# Mutating a minibinder against a Campylobacterota globin

The binder covered a stretch of helices and loops on a globin from Campylobacterota, a surface that mixed acidic side chains, phenylalanines, methionines and accessible backbone groups. Every complex described here was modelled, and every binding outcome was a prediction rather than a measurement.

Target sequence: MNLVITPYDPENIPKEEEIPLPDPRFYEAVGAEEGFKALVSDFYDRIVESDIAFFFPQEEEEIEKIKIHNGKYFGEIAGGPKRYSEEMGHIDQVEMHKPFSINEKHRDEWLGTWREVLETHAKDVDAQIVESYFRFLDEYSKLLINRRRNARAFEDLAKV

Starting binder, 91 residues: MELTRAERLARRLAEAGEDSDPVRSMRETGENIAESLEKMAKETGSKEIEEAAKELREAIEQGKLPRLFYRFRYYYYYYYYYYLRRRRARQ

Predicted structure:
């Protein structure tokens, strides 16, 4: 499999509605509910120790809650049960993440963590199916970068 | 004695310093969350959300945000979900 992180380009940001969802065979291919849960659990176990751990809960009880909650989202988009939308309705993930000051380095760490997890838990899955899931993460995460806010904050400091 | 995950993170943030990427990102996020909570409070009339926004702004001013960041992140998600459910119910 070839899991490529493509560069963020502020002049060429994908439109949310034009980003293809992952191949819906992904959920079953990684072992359905049990296999996908293990995959997501491994991801969050790594991310809370990563360079972007500061965005995430540090208490075990809260980490388990985020695994369950976000596991429903990632499973649903990958062809699993529609538990996230049934429980939460249709939540605009871009709008929900808007307050978070996310930059390119944070995106790279997040995607790199997903790549490690996929190379461990999906190594025997058809490469095209795994690449479809990672491509969605790669493209969608570009919508979450708010570098203009970081530059705006710096410009405000420069006015003094 | 082994440090907890939270203690290890706090140590890394202290070593990184106030001008480091993680600390600046946390402060910017905290300020943006406060603005979002203030908007939600205004639109819903909720005194509970209004007080949460005030608590967050006080934590930022007092330099306490790095220790409280995940709490306010959790409150943001909780109130965002509550706000969306109320808005959808009124449509």

Binder helix 1 lay against target Glu49 and Glu60, helix 2 crossed target Phe54 and the loop from Pro99 to Asn103, and helix 4 presented aromatic rings to target Phe55, Met88, Met96 and Phe100. Each step mutated the current lead, meaning the best binder so far, beginning with the starting design.

## Step 1: Thr29 to Met

The binder carrying Thr29 to Met was predicted to bind far more weakly than the current lead. Threonine had rested against target Phe100 and hydrogen-bonded to the Ser101 backbone. Methionine added contact with target Phe55 but lost that bond, and binder Ser25 lost its own bond to Ser101. The extra hydrophobic contact apparently could not replace this polar attachment.

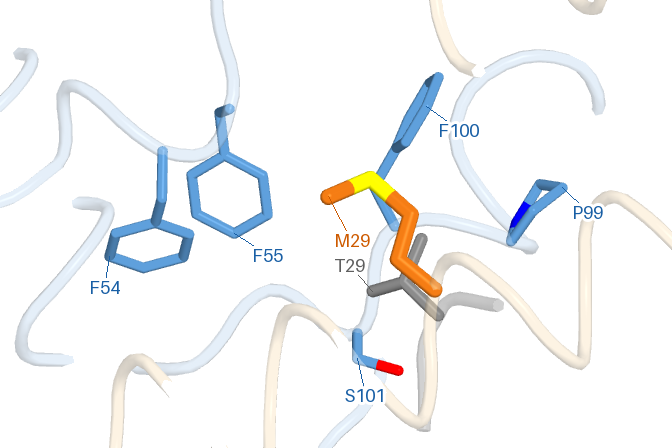
Thr29 to Met, with the old side chain in gray, the new one in orange, and target Phe54, Phe55, Pro99, Phe100 and Ser101 in blue. The close-ups each come from a single predicted structure, whose polar contacts are dashed; the text follows the consensus of the predictions, so the two can differ.

## Step 2: Ser25 to Arg

Against the current lead, Ser25 to Arg was predicted to make a much poorer binder. Arginine kept contact with target Phe54 and reached Asn103 and His106. It still hydrogen-bonded to target Ser101, but no longer to the backbone, suggesting that a short hydroxyl close to the loop mattered more than broader contact.

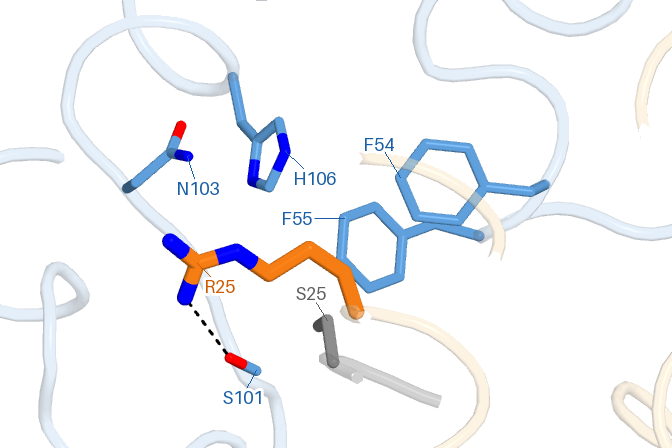
Ser25 to Arg beside target Phe54, Ser101, Asn103 and His106.

## Step 3: Asn32 to Asp and Arg88 to Gly

The variant combining Asn32 to Asp and Arg88 to Gly was expected to show far weaker binding. Aspartate formed a salt bridge with target Arg149 but, lacking asparagine's amide donor, lost the bond to the Pro99 backbone. Glycine gave up arginine's bonds to the backbone of target Met88 and His90. Either loss could have been responsible.

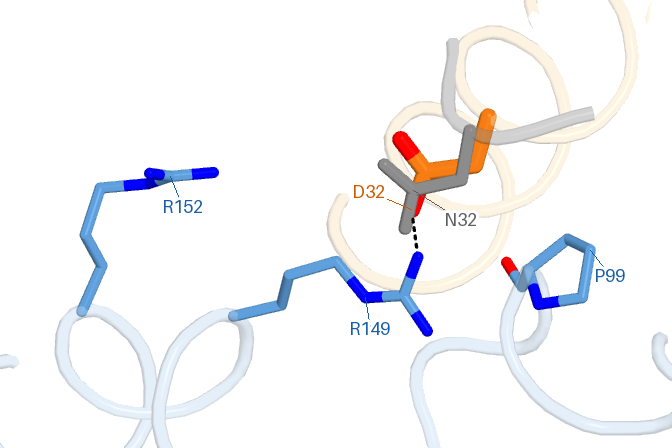
Asn32 to Asp with target Pro99, Arg149 and Arg152.

## Step 4: Glu28 to Phe

The Glu28 to Phe variant showed essentially unchanged predicted binding and was not kept. A hydrogen bond to target Ser101 gave way to contact with Ala153, while binder Asn32 and Glu35 picked up target Arg149. The gains may have offset the loss, or the original bond may have contributed little.

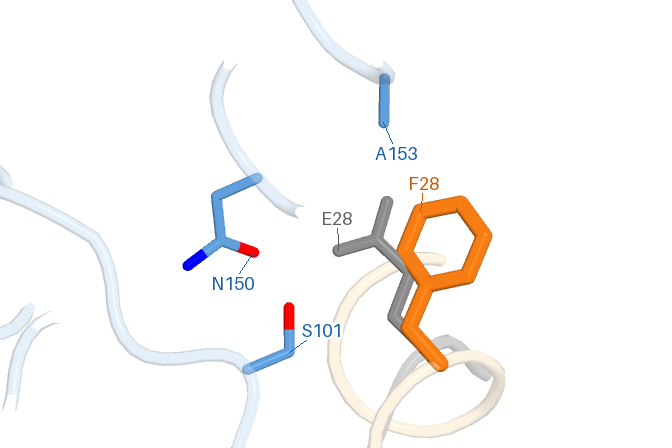
Glu28 to Phe near target Ser101, Asn150 and Ala153.

## Step 5: Arg12 to Lys and Asp21 to Glu

With Arg12 to Lys and Asp21 to Glu, the binder underperformed the current lead in modelled binding. Lysine lost arginine's bond to the backbone of target Glu49 and found no lasting partner. Glutamate preserved the bonds to target Asn103 and His106. The lysine seemed the likelier cause, although neither mutation was tested alone.

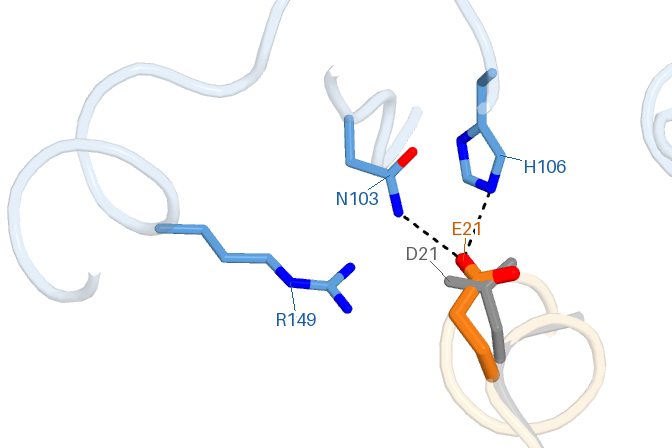
Asp21 to Glu with target Asn103, His106 and Arg149.

## Step 6: Met26 to Val

Met26 to Val was predicted to leave binding about where it was, and the lead retained methionine. Both side chains lay against target Phe54, so a smaller hydrophobic group appeared sufficient there.

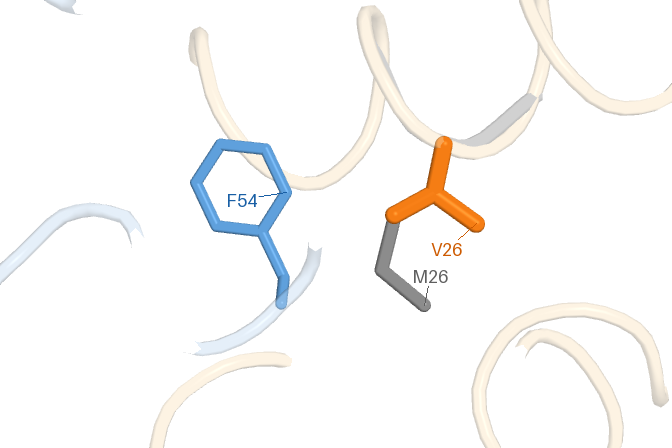
Met26 to Val beside target Phe54.

## Step 7: Tyr76 to Phe

The Tyr76 to Phe variant was expected to bind on par with the current lead and was not adopted. Removing the hydroxyl removed a bond to the backbone of target Met96, but the ring stayed against Met96 and Phe100. The pose shifted: binder Ser25 and Arg73 lost their bonds to the target backbone, while binder Tyr75 bonded to target Met96 and Arg73 paired with target Glu62. This rearrangement may have compensated.

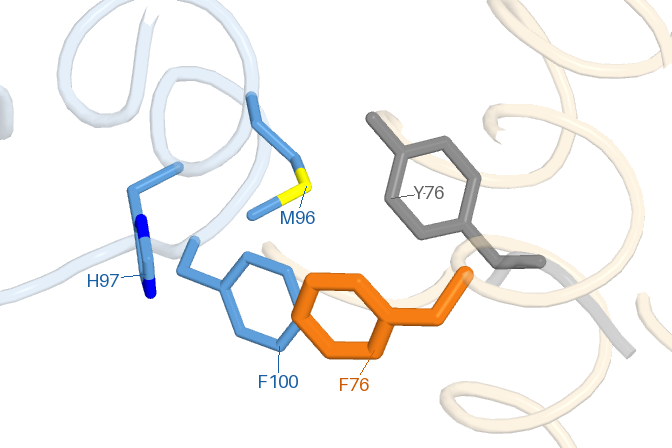
Tyr76 to Phe with target Met96, His97 and Phe100, the old binder overlaid on the new pose.

## Step 8: Glu28 to Asp and Arg73 to Tyr

The variant with Glu28 to Asp and Arg73 to Tyr showed poorer computed binding. The shorter aspartate only grazed target Ser101, and tyrosine kept contact with target Phe100 without arginine's bond to the Phe55 backbone. Binder Ser25 also lost its bond to target Ser101. The cost could not be assigned to either mutation.

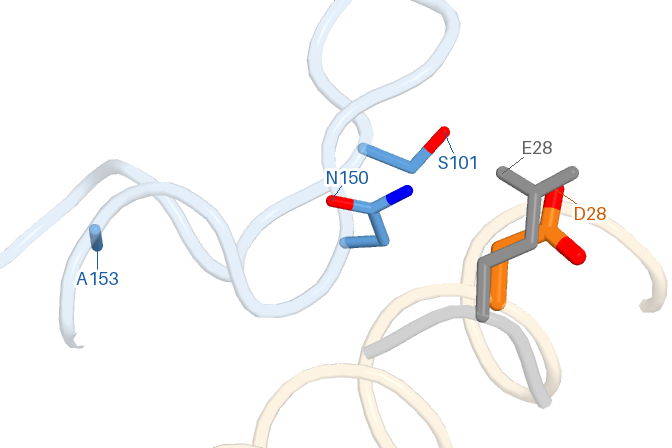
Glu28 to Asp near target Ser101, Asn150 and Ala153.

## Step 9: Arg5 to Lys and Tyr76 to Glu

Carrying Arg5 to Lys and Tyr76 to Glu, the binder fell below the current lead in predicted binding. Lysine kept the salt bridge to target Glu60 but lost the one to Glu49. In a shifted pose, glutamate left target Pro99 and Phe100 and bonded to His69 and Tyr84. Since phenylalanine had been tolerated at binder position 76, losing the ring plausibly hurt, though the missing salt bridge could also have contributed.

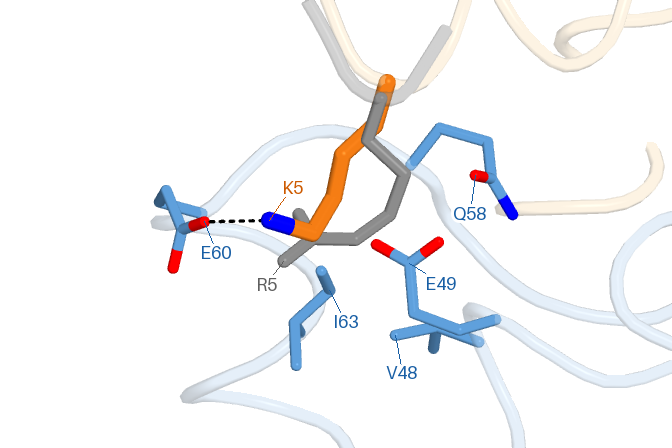
Arg5 to Lys among target Val48, Glu49, Gln58, Glu60 and Ile63.

## Step 10: Asp21 to Leu

Asp21 to Leu was predicted to give a poorer binder. Leucine could not reproduce aspartate's hydrogen bonds to target Asn103 and His106 and scarcely met either residue. New contacts elsewhere, with target Phe154, Glu155 and Leu157, did not make up the difference. This polar patch seemed to need a polar partner.

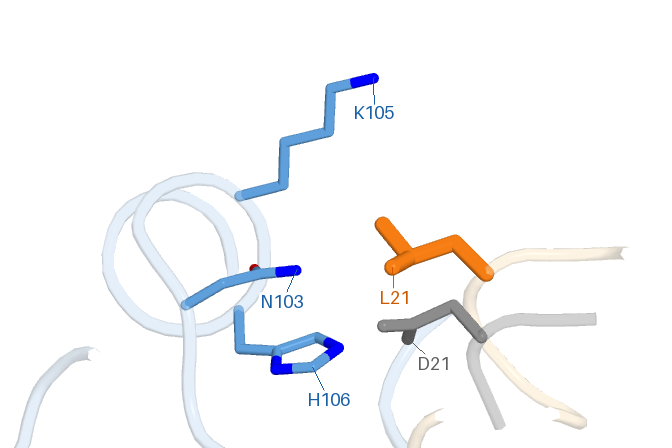
Asp21 to Leu with target Asn103, Lys105 and His106.

## Step 11: Leu84 to Val

The Leu84 to Val variant was expected to bind more strongly, and it became the current lead. Leucine had only brushed target Ile91, whereas valine settled against it. Binder Tyr81 also gained packing and a hydrogen bond with target His69. The shorter side chain may have let this part of helix 4 fit more closely.

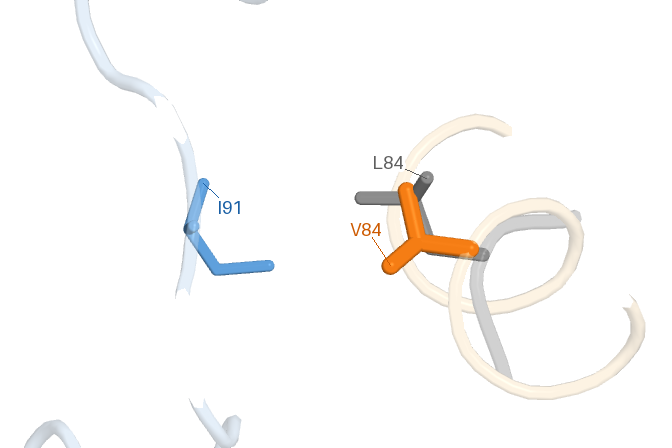
Leu84 to Val beside target Ile91.

## Step 12: Tyr70 to Pro and Tyr81 to Glu

The variant adding Tyr70 to Pro and Tyr81 to Glu showed poorer predicted binding than the new lead. Proline still touched target Pro57, and glutamate retained tyrosine's partners, including hydrogen bonds to target His69 and Tyr84. The contacts therefore did not explain the decline. Helix strain from proline and a charge beside hydrophobic residues were both possible causes.

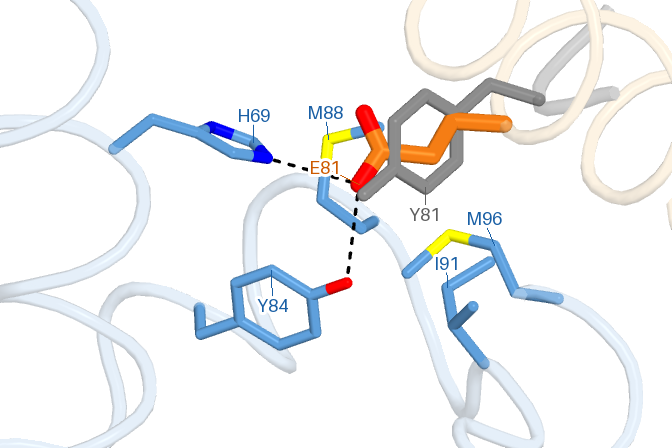
Tyr81 to Glu with target His69, Tyr84, Met88, Ile91 and Met96.

## Step 13: Thr29 to Ser and Tyr81 to Glu

The binder carrying Thr29 to Ser and Tyr81 to Glu trailed the current lead in modelled binding. Serine preserved threonine's contacts with target Phe100 and Ser101. Glutamate kept both hydrogen bonds but lost packing against target His69, Ile91 and Met96, which pointed to the missing ring as the likelier problem.

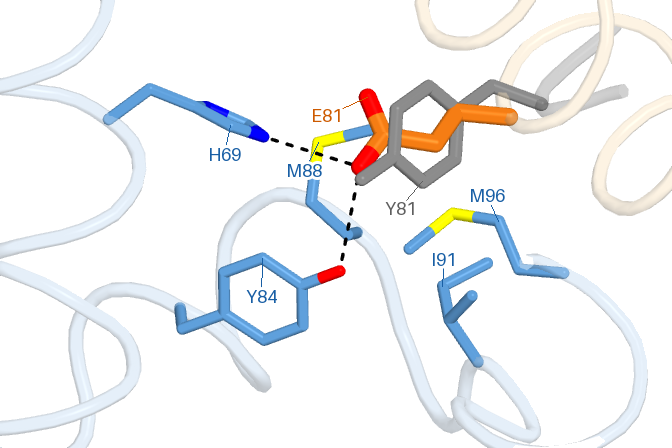
Tyr81 to Glu near target His69, Tyr84, Met88, Ile91 and Met96.

## Step 14: Tyr77 to Ile

Against the current lead, Tyr77 to Ile was predicted to weaken binding. Tyrosine had spanned target Met96 and Phe100, while isoleucine made only glancing contact with Met96. Hydrophobicity without the ring's reach was apparently insufficient.

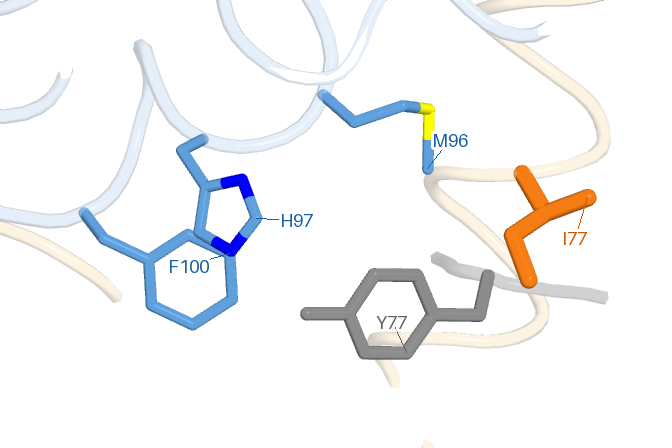
Tyr77 to Ile with target Met96, His97 and Phe100.

## Step 15: Tyr81 to Glu

Tyr81 to Glu alone was expected to give weaker binding than the current lead. This time glutamate held no stable target contact, the pose moved, and binder Ser25, Arg73 and Tyr76 lost their bonds to the target backbone. All three variants containing this glutamate had fared worse, with or without its hydrogen bonds, suggesting that this partly hydrophobic site preferred a neutral ring.

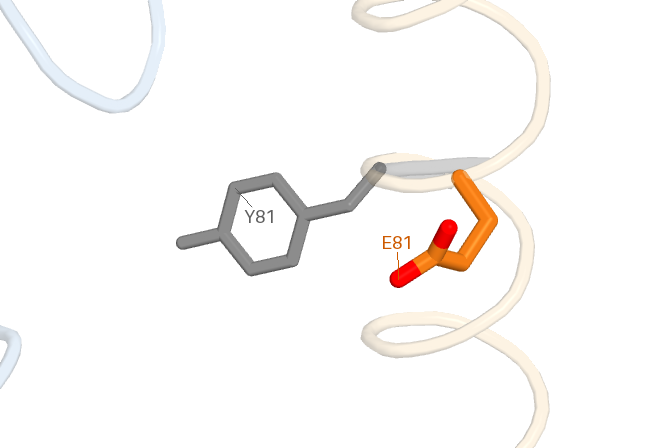
Tyr81 to Glu, with the old binder overlaid on the new pose and no target residue near enough to draw.

## Step 16: Thr29 to Ser and Arg73 to Ala

The variant with Thr29 to Ser and Arg73 to Ala showed better predicted binding and became the current lead. Serine kept contact with target Phe100 and the bond to the Ser101 backbone. Alanine gave up the bond to the target Phe55 backbone but still touched Phe100. Binder Phe69 gained contact with target Phe100, and binder Tyr70 with target Phe56. Reduced bulk may have let these rings settle, though neither mutation could be credited alone.

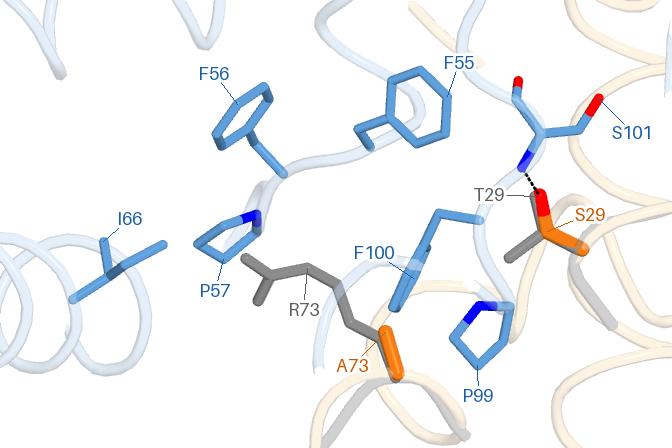
Thr29 to Ser and Arg73 to Ala among target Phe55, Phe56, Phe100 and Ser101.

## The final design and what this target favored

The best design carried Thr29 to Ser, Arg73 to Ala and Leu84 to Val. It was predicted to bind better than the start, with a confidently modelled interface.

Final binder: MELTRAERLARRLAEAGEDSDPVRSMRESGENIAESLEKMAKETGSKEIEEAAKELREAIEQGKLPRLFYRFAYYYYYYYYYYVRRRRARQ

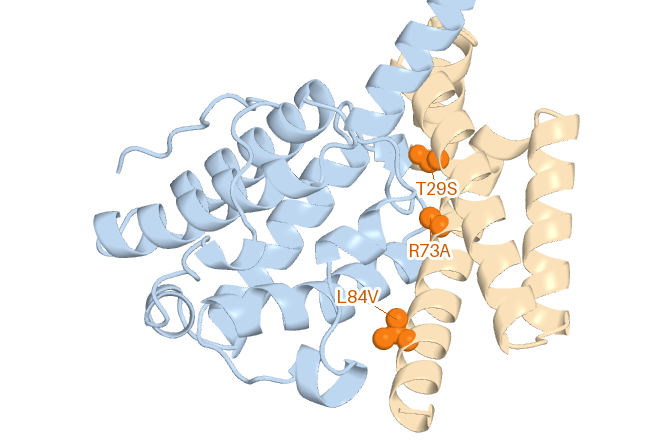
The whole final complex, with the target pale blue, the binder pale orange and the side chains changed from the start as orange spheres.

The predictions favored aromatic rings at binder positions 76, 77 and 81, covering target Met88, Ile91, Met96 and Phe100. Compact neighbors suited them: valine at 84, and alanine at 73 when paired with serine at 29. Small hydroxyl residues at binder positions 25 and 29 held the target Ser101 backbone, and a carboxylate at binder position 21 suited target Asn103 and His106. Paired mutations gave less direct support for keeping binder Arg5, Arg12, Asn32 and Arg88, while positions 26 and 28 each tolerated a substitution.

The predictions disfavored long side chains at binder positions 25 and 29, leucine at 21, and replacing the rings of helix 4 with acidic or aliphatic residues, even when new contacts appeared elsewhere.